The target is a winged helix-turn-helix domain-containing protein from Bacteroidales.

Target sequence: MDKNRIGQNAGILWHVMDSNRDNRVWNMEDLRQASGLNEPDFYAAIGWLARENKVDFGEDGITHRDTVGLLVEFFH

Starting antibody Fv, with VH and VL each numbered sequentially: VH: QVQLQESGPGLVKPSQTLSLTCSFSGFSLSDSSIQIGWIRQPSGKGLEWLAYIYGNDEKGYNPSLKSRLTISKDTSKNQVSLKITSVTAADTAVYFCARRFLLGYAYWGQGTLVTVSS VL: DIQMTQSTSSLSASVGDRVTITCRASQLIIKLVAWYQQKPGKAVKLLIYYADTLQSGVPSRFSGSGSGTDYTLTISSLQQEDFATYFCQQHLRLPFTFGQGTKLEIK

Computed backbone of the complex, before any changes:
């Protein structure tokens, strides 16, 4: 595990989420499965995006499962 | 170059355990990020996803078959194995192993036919 | 499980034709669709991933599109070597299910 790998994996996650902007909220495990990242790589990449203030976290109000979504950049 | 090749017994009797091996070259599962999956195809039918394994030994299984499937790896031999217990005629298929790249299985073996017959 | 339905099991077309193969998901899959080509005696080939991204080395006559539950693979000008069976697959949730396949036969 190194910084370059984490950054590349964060780019993968960002691409998956950004290419699906109409789906603003992801179940965390669904995003992980869709990304093709193993569990440690996924959460390291999520942490990278969170530190860059590119994602926000929540909970599905019905299932109580963890969720994540892009902070949409339509403001400056 | 990335290459994968399946090997299996060809013929298996009902109720026995089917064991398959995926041998590969051009990469190593010492890279924990690499995913190998197993997919099967009954004759004249569609593809069915079975399982995956990552280089860090993280695994996923098709829920409908999970109780009968075991996936494992041998990193030093560049091999991934799949076992299917208690086989029936429904398990007759061509079995493929494949390596995931980004959002798809980009590298496939040629497949190996396994027939379950008395 | 997410079901992927290819409503056309077999399709006949001539060299030079524009061919469209469709795939419908039983729920929203947010473009997490791959398309594969299977030819007898050859390894399965990834054509398209992420609904519309062309895999390296795949001819540009292949393209993908779609959103929500409806996705398509298009061959803009059919070639003799495109005789094959085509499968879609979703990558959102386990099991990563495939469509039933569409066999493309050349007239």
């Amino acid at each position: 595990m190194d910084k370059n790998r984490i950054g590349q994996n964060a780019g993968i996650l960002w691409h998956v989420m950004d290419s699906n902007r109409d789906n603003r909220v992801w179940n965390m495990e669904d995003l992980r499965q869709a990304s093709g990242l193993n569990e440690p790589d996924f959460y390291a990449a999520i942490g990278w995006l969170a530190r860059e203030n590119k994602v926000d976290f929540g909970e599905d109000g019905i299932t109580h499962r963890d969720t994540v979504g892009l902070l949409v950049e339509f403001f400056h | 170059q990335v290459q994968l090749q399946e090997s299996g017994p060809g013929l298996v009797k009902p109720s026995q355990t089917l064991s398959l091996t995926c041998s590969f070259s051009g990469f190593s599962l010492s890279d924990s990020s690499i995913q190998i999956g197993w997919i099967r195809q009954p004759s004249g039918k569609g593809l069915e996803w079975l399982a995956y394994i990552y280089g860090n030994d993280e695994k996923g299984y098709n829920p409908s078959l999970k109780s009968r499937l075991t996936i494992s790896k041998d990193t030093s031999k560049n091999q991934v194995s799949l076992k299917i217990t208690s086989v029936t005629a429904a398990d007759t298929a061509v079995y493929f192993c494949a390596r995931r790249f980004l959002l798809g299985y980009a590298y496939w073996g040629q497949g190996t036919l396994v027939t379950v017959s008395s | 499980d997410i079901q992927m339905t290819q409503s056309t099991s077999s399709l006949s077309a001539s060299v030079g034709d524009r061919v469209t193969i469709t795939c419908r998901a039983s729920q929203l899959i947010i473009k997490l669709v791959a398309w594969y080509q299977q030819k007898p005696g050859k390894a399965v080939k990834l054509l398209i991933y992420y609904a519309d991204t062309l895999q390296s080395g795949v001819p540009s006559r292949f393209s993908g599109s779609g959103s929500g539950t409806d996705y398509t693979l298009t061959i803009s000008s059919l070639q003799q070597e495109d005789f094959a069976t085509y499968f879609c697959q979703q990558h959102l949730r386990l099991p990563f299910t495939f469509g039933q396949g569409t066999k493309l036969e050349i007239k």

Every structure and binding effect here is computed rather than measured.

The first variant changes Y to H at position 54 of VH, in CDR-H2. The tyrosine lies against the target's G36, L37 and N38 loop and hydrogen-bonds to the G36 backbone. Predicted binding is essentially unchanged, so we keep the starting design. Histidine touches only N38, but a salt bridge appears between VH D31 and target R5, which may compensate.

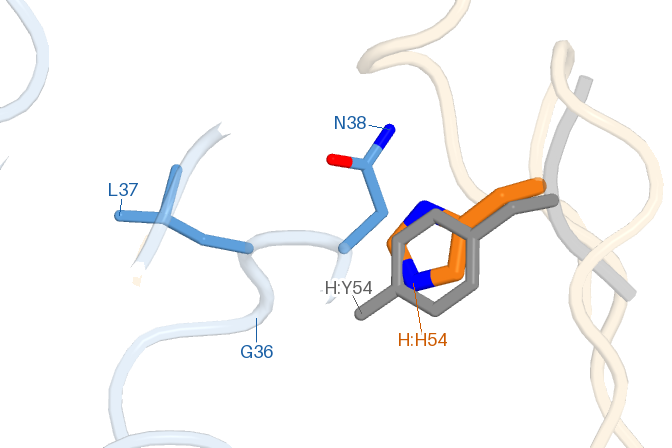
Y to H at VH position 54, with the old side chain gray, the new one orange, and target G36, L37 and N38 blue. Dashes in these pictures mark polar contacts in a single prediction; a bond that most other predictions lack is treated as absent in the text.

Now take the same tyrosine, on the same loop, and change Y to F at position 54. The modelled interface improves, making this the best design so far. Phenylalanine gives up the hydrogen bond but still covers target G36, L37 and N38. Perhaps the hydroxyl's bond does not repay the cost of stripping away its water.

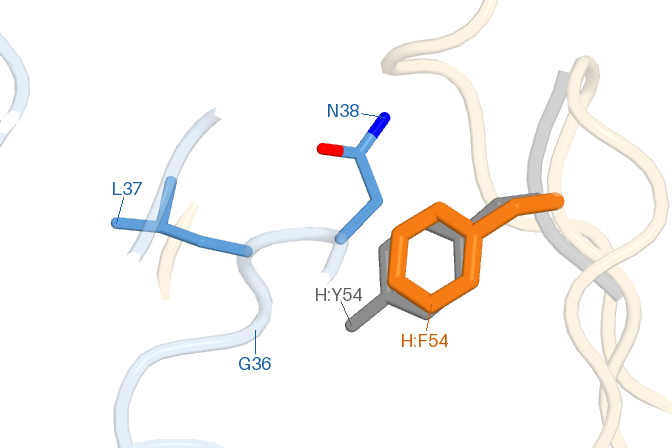
Y to F at VH position 54, beside target G36, L37 and N38.

With F54 in place, we change R to E at position 100 of VH, in CDR-H3. The arginine hydrogen-bonds to the backbone of target A34 and rests on G36. Predicted binding is far weaker. No reliable pose emerges, but the target's helix ends here, and its exposed carbonyls would probably repel a carboxylate.

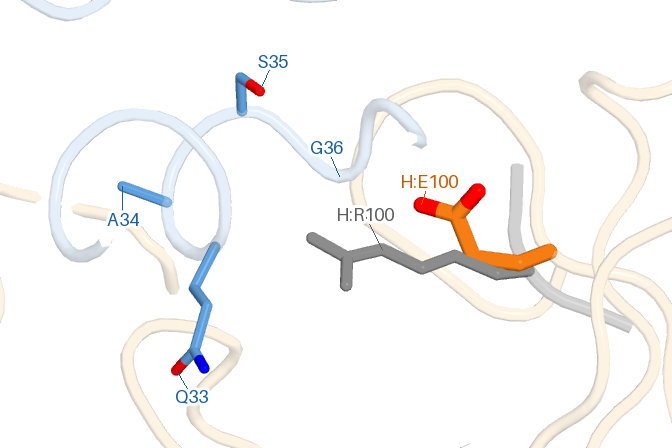
R to E at VH position 100, beside target Q33, A34, S35 and G36.

Next is F to N at position 54 of VH, replacing the ring that covers target G36 to N38. This mutation is predicted to be severely damaging. Its contacts are uncertain, though a small, polar amide presumably cannot supply a ring's broad packing surface.

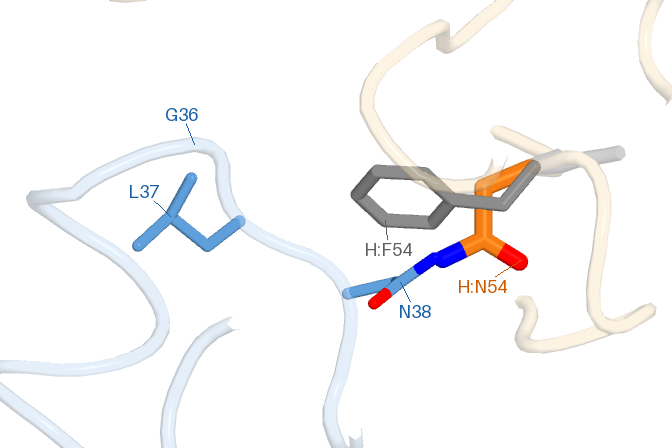
F to N at VH position 54, overlaid on the earlier pose with target G36, L37 and N38.

What about R to Q at position 100 of VH, where arginine meets target A34 and G36? The modelled interface deteriorates. Glutamine only grazes G36, while VH Y52 loses its hydrogen bond to target Q33 and VH F54 slips off G36. Glutamine can donate hydrogen bonds, but seems to lack the necessary reach or charge.

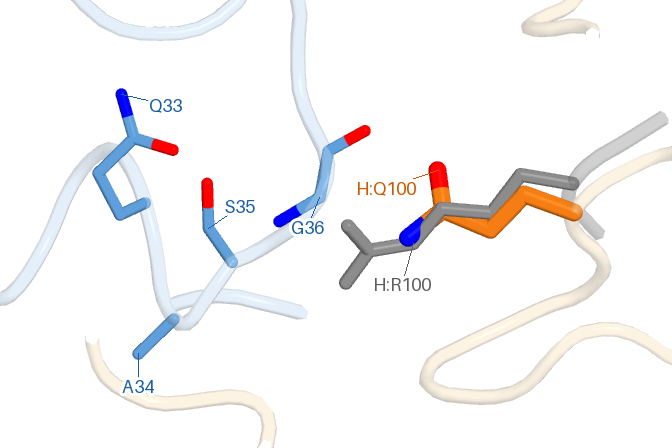
R to Q at VH position 100, near target Q33, A34, S35 and G36.

Back at the ring on the target's G36 to N38 loop, we change F to W at position 54 of VH. Predicted binding is weaker. Tryptophan covers the same residues, but VH N56 loses target N38, and VH R100 loses A34 and G36. The larger ring probably crowds its neighbours.

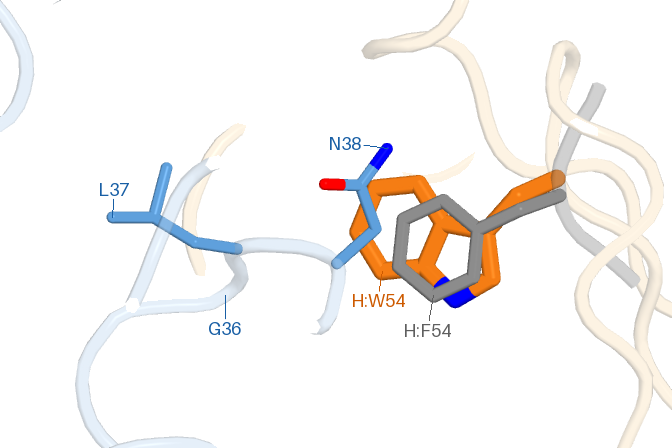
F to W at VH position 54, near target G36, L37 and N38.

Two VH mutations now come together, E to T at position 58 and R to Y at position 100. The glutamate forms a salt bridge with target R32, touches N38 and bonds to the backbone of the like-charged E39; the arginine holds A34 and G36. The modelled interface deteriorates sharply. No dependable structure results, and either lost set of polar contacts could be responsible.

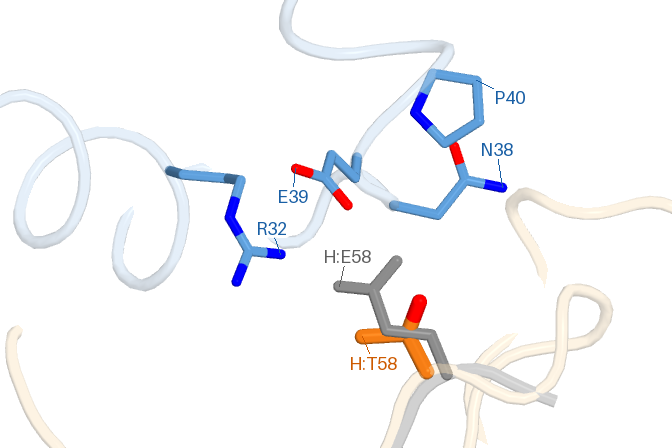
E to T at VH position 58, overlaid on the earlier pose with target R32, N38, E39 and P40.

Another variant changes only R to T at position 100 of VH, again opposite target A34 and G36. Here predicted binding is much weaker. The pose is unresolved, but threonine is likely too short to reach the backbone that arginine binds.

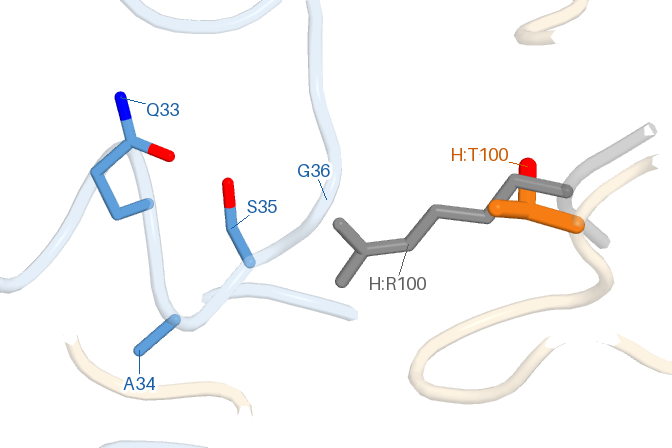
R to T at VH position 100, with target Q33, A34, S35 and G36.

Now we pair F to Y at position 54 with L to E at position 103, both in VH. The phenylalanine covers target G36 to N38, and the leucine touches target V16. The pair is predicted to be damaging, and its contacts cannot be assigned. Tyrosine already trails phenylalanine here; a charge beside nonpolar V16 may add a penalty, but we cannot separate the two.

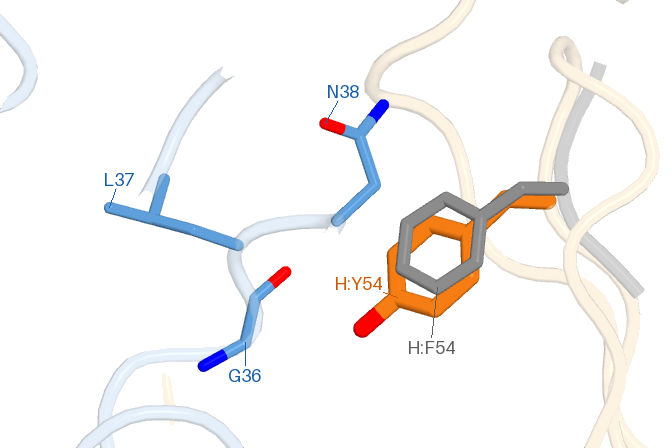
F to Y at VH position 54, with target G36, L37 and N38.

The next variant spans both chains, with S to K at position 32 of VH and I to S at position 30 of VL. The VH serine bonds through its backbone to target N38. The VL isoleucine does likewise to target N20, and leans on N20 and W26. Predicted binding is stronger, and both mutations join F54 in the best design so far.

VH K32 keeps its backbone bond. VL S30 keeps its own, still touches W26, and adds hydrogen bonds to target N20 and N23. A hydroxyl plausibly suits this polar loop, although neither mutation is tested alone.

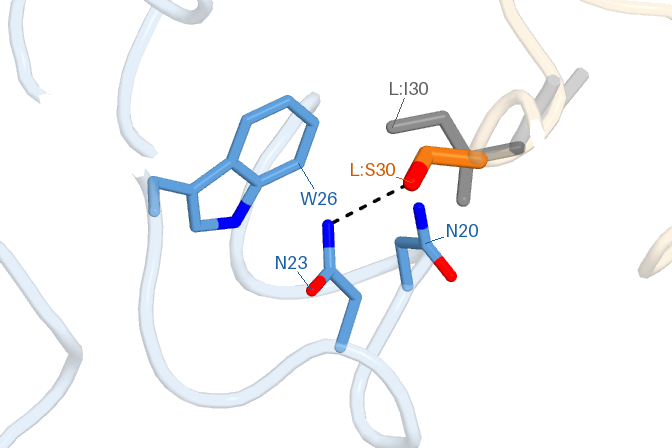
I to S at VL position 30, beside target N20, N23 and W26.

Nearby in CDR-L1, we change L to I at position 32 of VL, where leucine sits against target W26 and A34. The modelled interface improves, so this becomes the best design so far. Isoleucine retains both contacts, VL Y50 gains a hydrogen bond to target N20, and VL H91 now touches A34 and bonds to its backbone. Branching closer to the main chain may let these neighbours settle in.

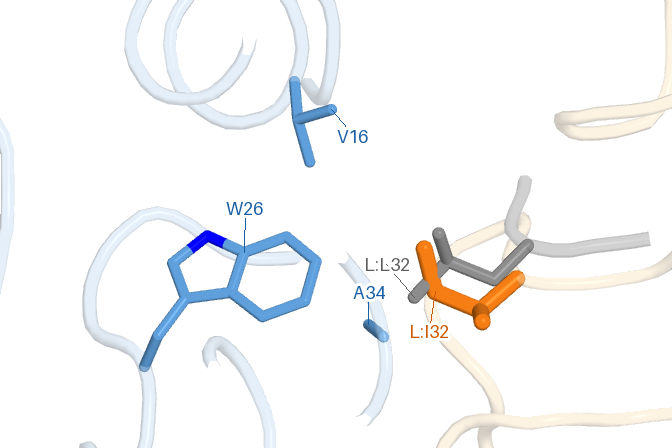
L to I at VL position 32, beside target V16, W26 and A34.

Next comes L to Y at position 103 of VH, where leucine now only brushes target V16, A34 and S35. Predicted binding is weaker. Tyrosine finds no lasting contact, and bonds are lost from VH D31 to target R5, VL Y50 to target S19, and VL H91 to target A34. Its bulk may shift the whole fit.

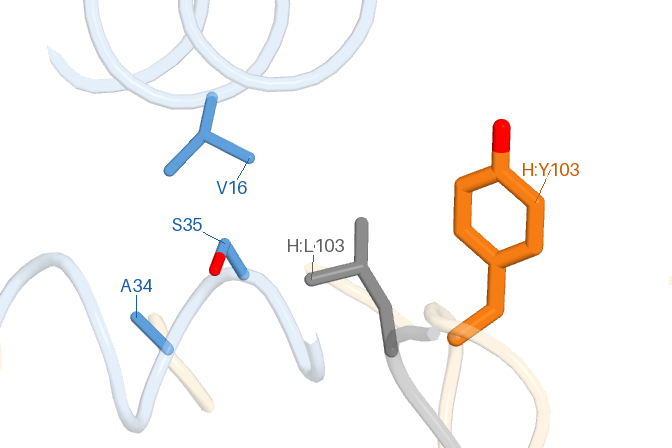
L to Y at VH position 103, near target V16, A34 and S35.

In CDR-H1, D to W at position 31 of VH replaces the salt-bridge partner of target R5. This is predicted to be highly damaging. Tryptophan makes no stable contact, and although VL Y50 picks up target H15, VL H91 and L94 lose their packing against target A34 and Q33. Losing the charge pair is a likely cause.

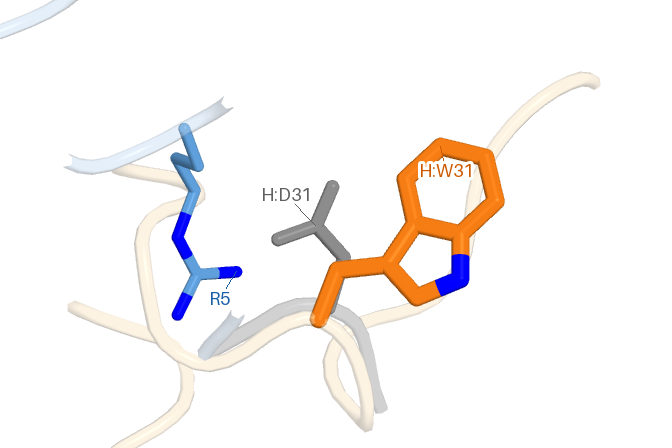
D to W at VH position 31, with target R5.

Consider F to V at position 54 together with R to Y at position 100, both in VH. The ring covers target G36 to N38, while arginine touches G36 and bonds to the Q33 and A34 backbone. Predicted binding is far weaker. Without a trustworthy pose, we can only infer that replacing both residues loosens the hold around G36.

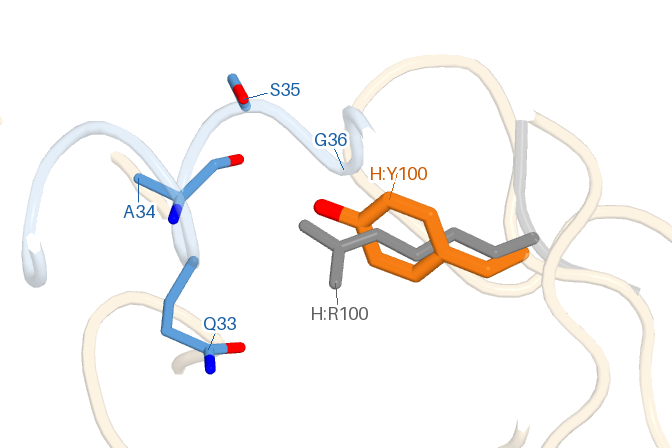
R to Y at VH position 100, overlaid on the earlier pose with target Q33, A34, S35 and G36.

In CDR-L3 of VL, we change L to T at position 92 and R to H at position 93. Both original residues touch target D30, the arginine with a salt bridge. The modelled interface deteriorates greatly. Threonine merely skims the target, and histidine offers D30 a hydrogen bond. VH L102 loses target I12 and VL H91 loses A34, despite new contacts elsewhere with target R5 and S19. The missing salt bridge may matter, but neither mutation is isolated.

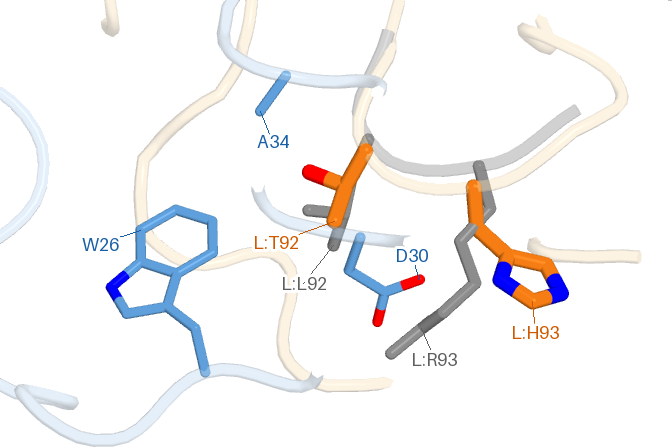
L to T at VL position 92 and R to H at position 93, with target W26, D30 and A34.

Now take N to D at position 56 of VH, where asparagine rests against target N38. Predicted binding is much weaker. Aspartate keeps that contact and even adds a hydrogen bond, so its own contacts do not explain the result. Elsewhere, VH Y52 and E58 lose packing against target Q33 and N38, and VL Y50 loses its bond to target S19. Extra negative charge near VH E58 and target E39 may be the cause.

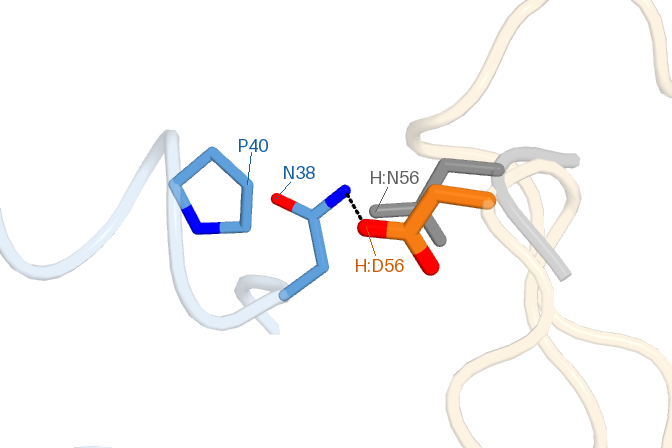
N to D at VH position 56, beside target N38 and P40.

The best design overall carries K32 and F54 in VH and S30 and I32 in VL. Its interface is confidently modelled, and its predicted binding is far stronger than the starting design's.

Final sequence: VH: QVQLQESGPGLVKPSQTLSLTCSFSGFSLSDKSIQIGWIRQPSGKGLEWLAYIFGNDEKGYNPSLKSRLTISKDTSKNQVSLKITSVTAADTAVYFCARRFLLGYAYWGQGTLVTVSS VL: DIQMTQSTSSLSASVGDRVTITCRASQLISKIVAWYQQKPGKAVKLLIYYADTLQSGVPSRFSGSGSGTDYTLTISSLQQEDFATYFCQQHLRLPFTFGQGTKLEIK

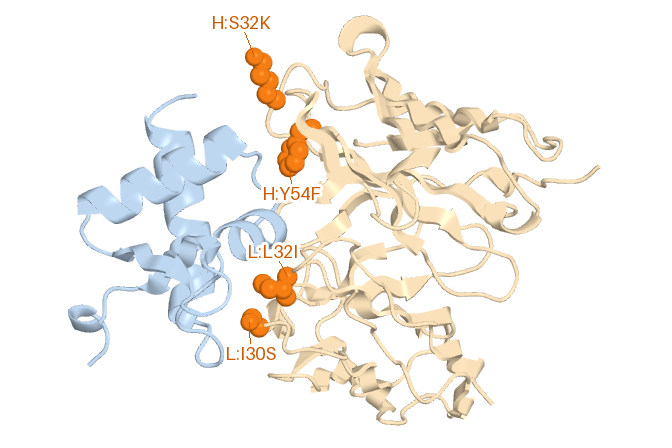
The final complex, with the target pale blue, the binder pale orange, and side chains that differ from the start as orange spheres.

So what does this target want? Around its Q33 to N38 stretch, the predictions favor a plain phenyl ring at VH 54 and a long, positive hydrogen-bond donor, arginine, at VH 100. They favor keeping the charge pairs of VH D31, VH E58 and VL R93 with target R5, R32 and D30, respectively, though only the first is tested alone. Near target W26 they favor isoleucine at VL 32 and, less certainly, a small polar residue at VL 30. They argue against tryptophan or a small side chain at VH 54, shorter or acidic replacements at VH 100, bulky aromatics at VH 31 and 103, and a negative charge at VH 56.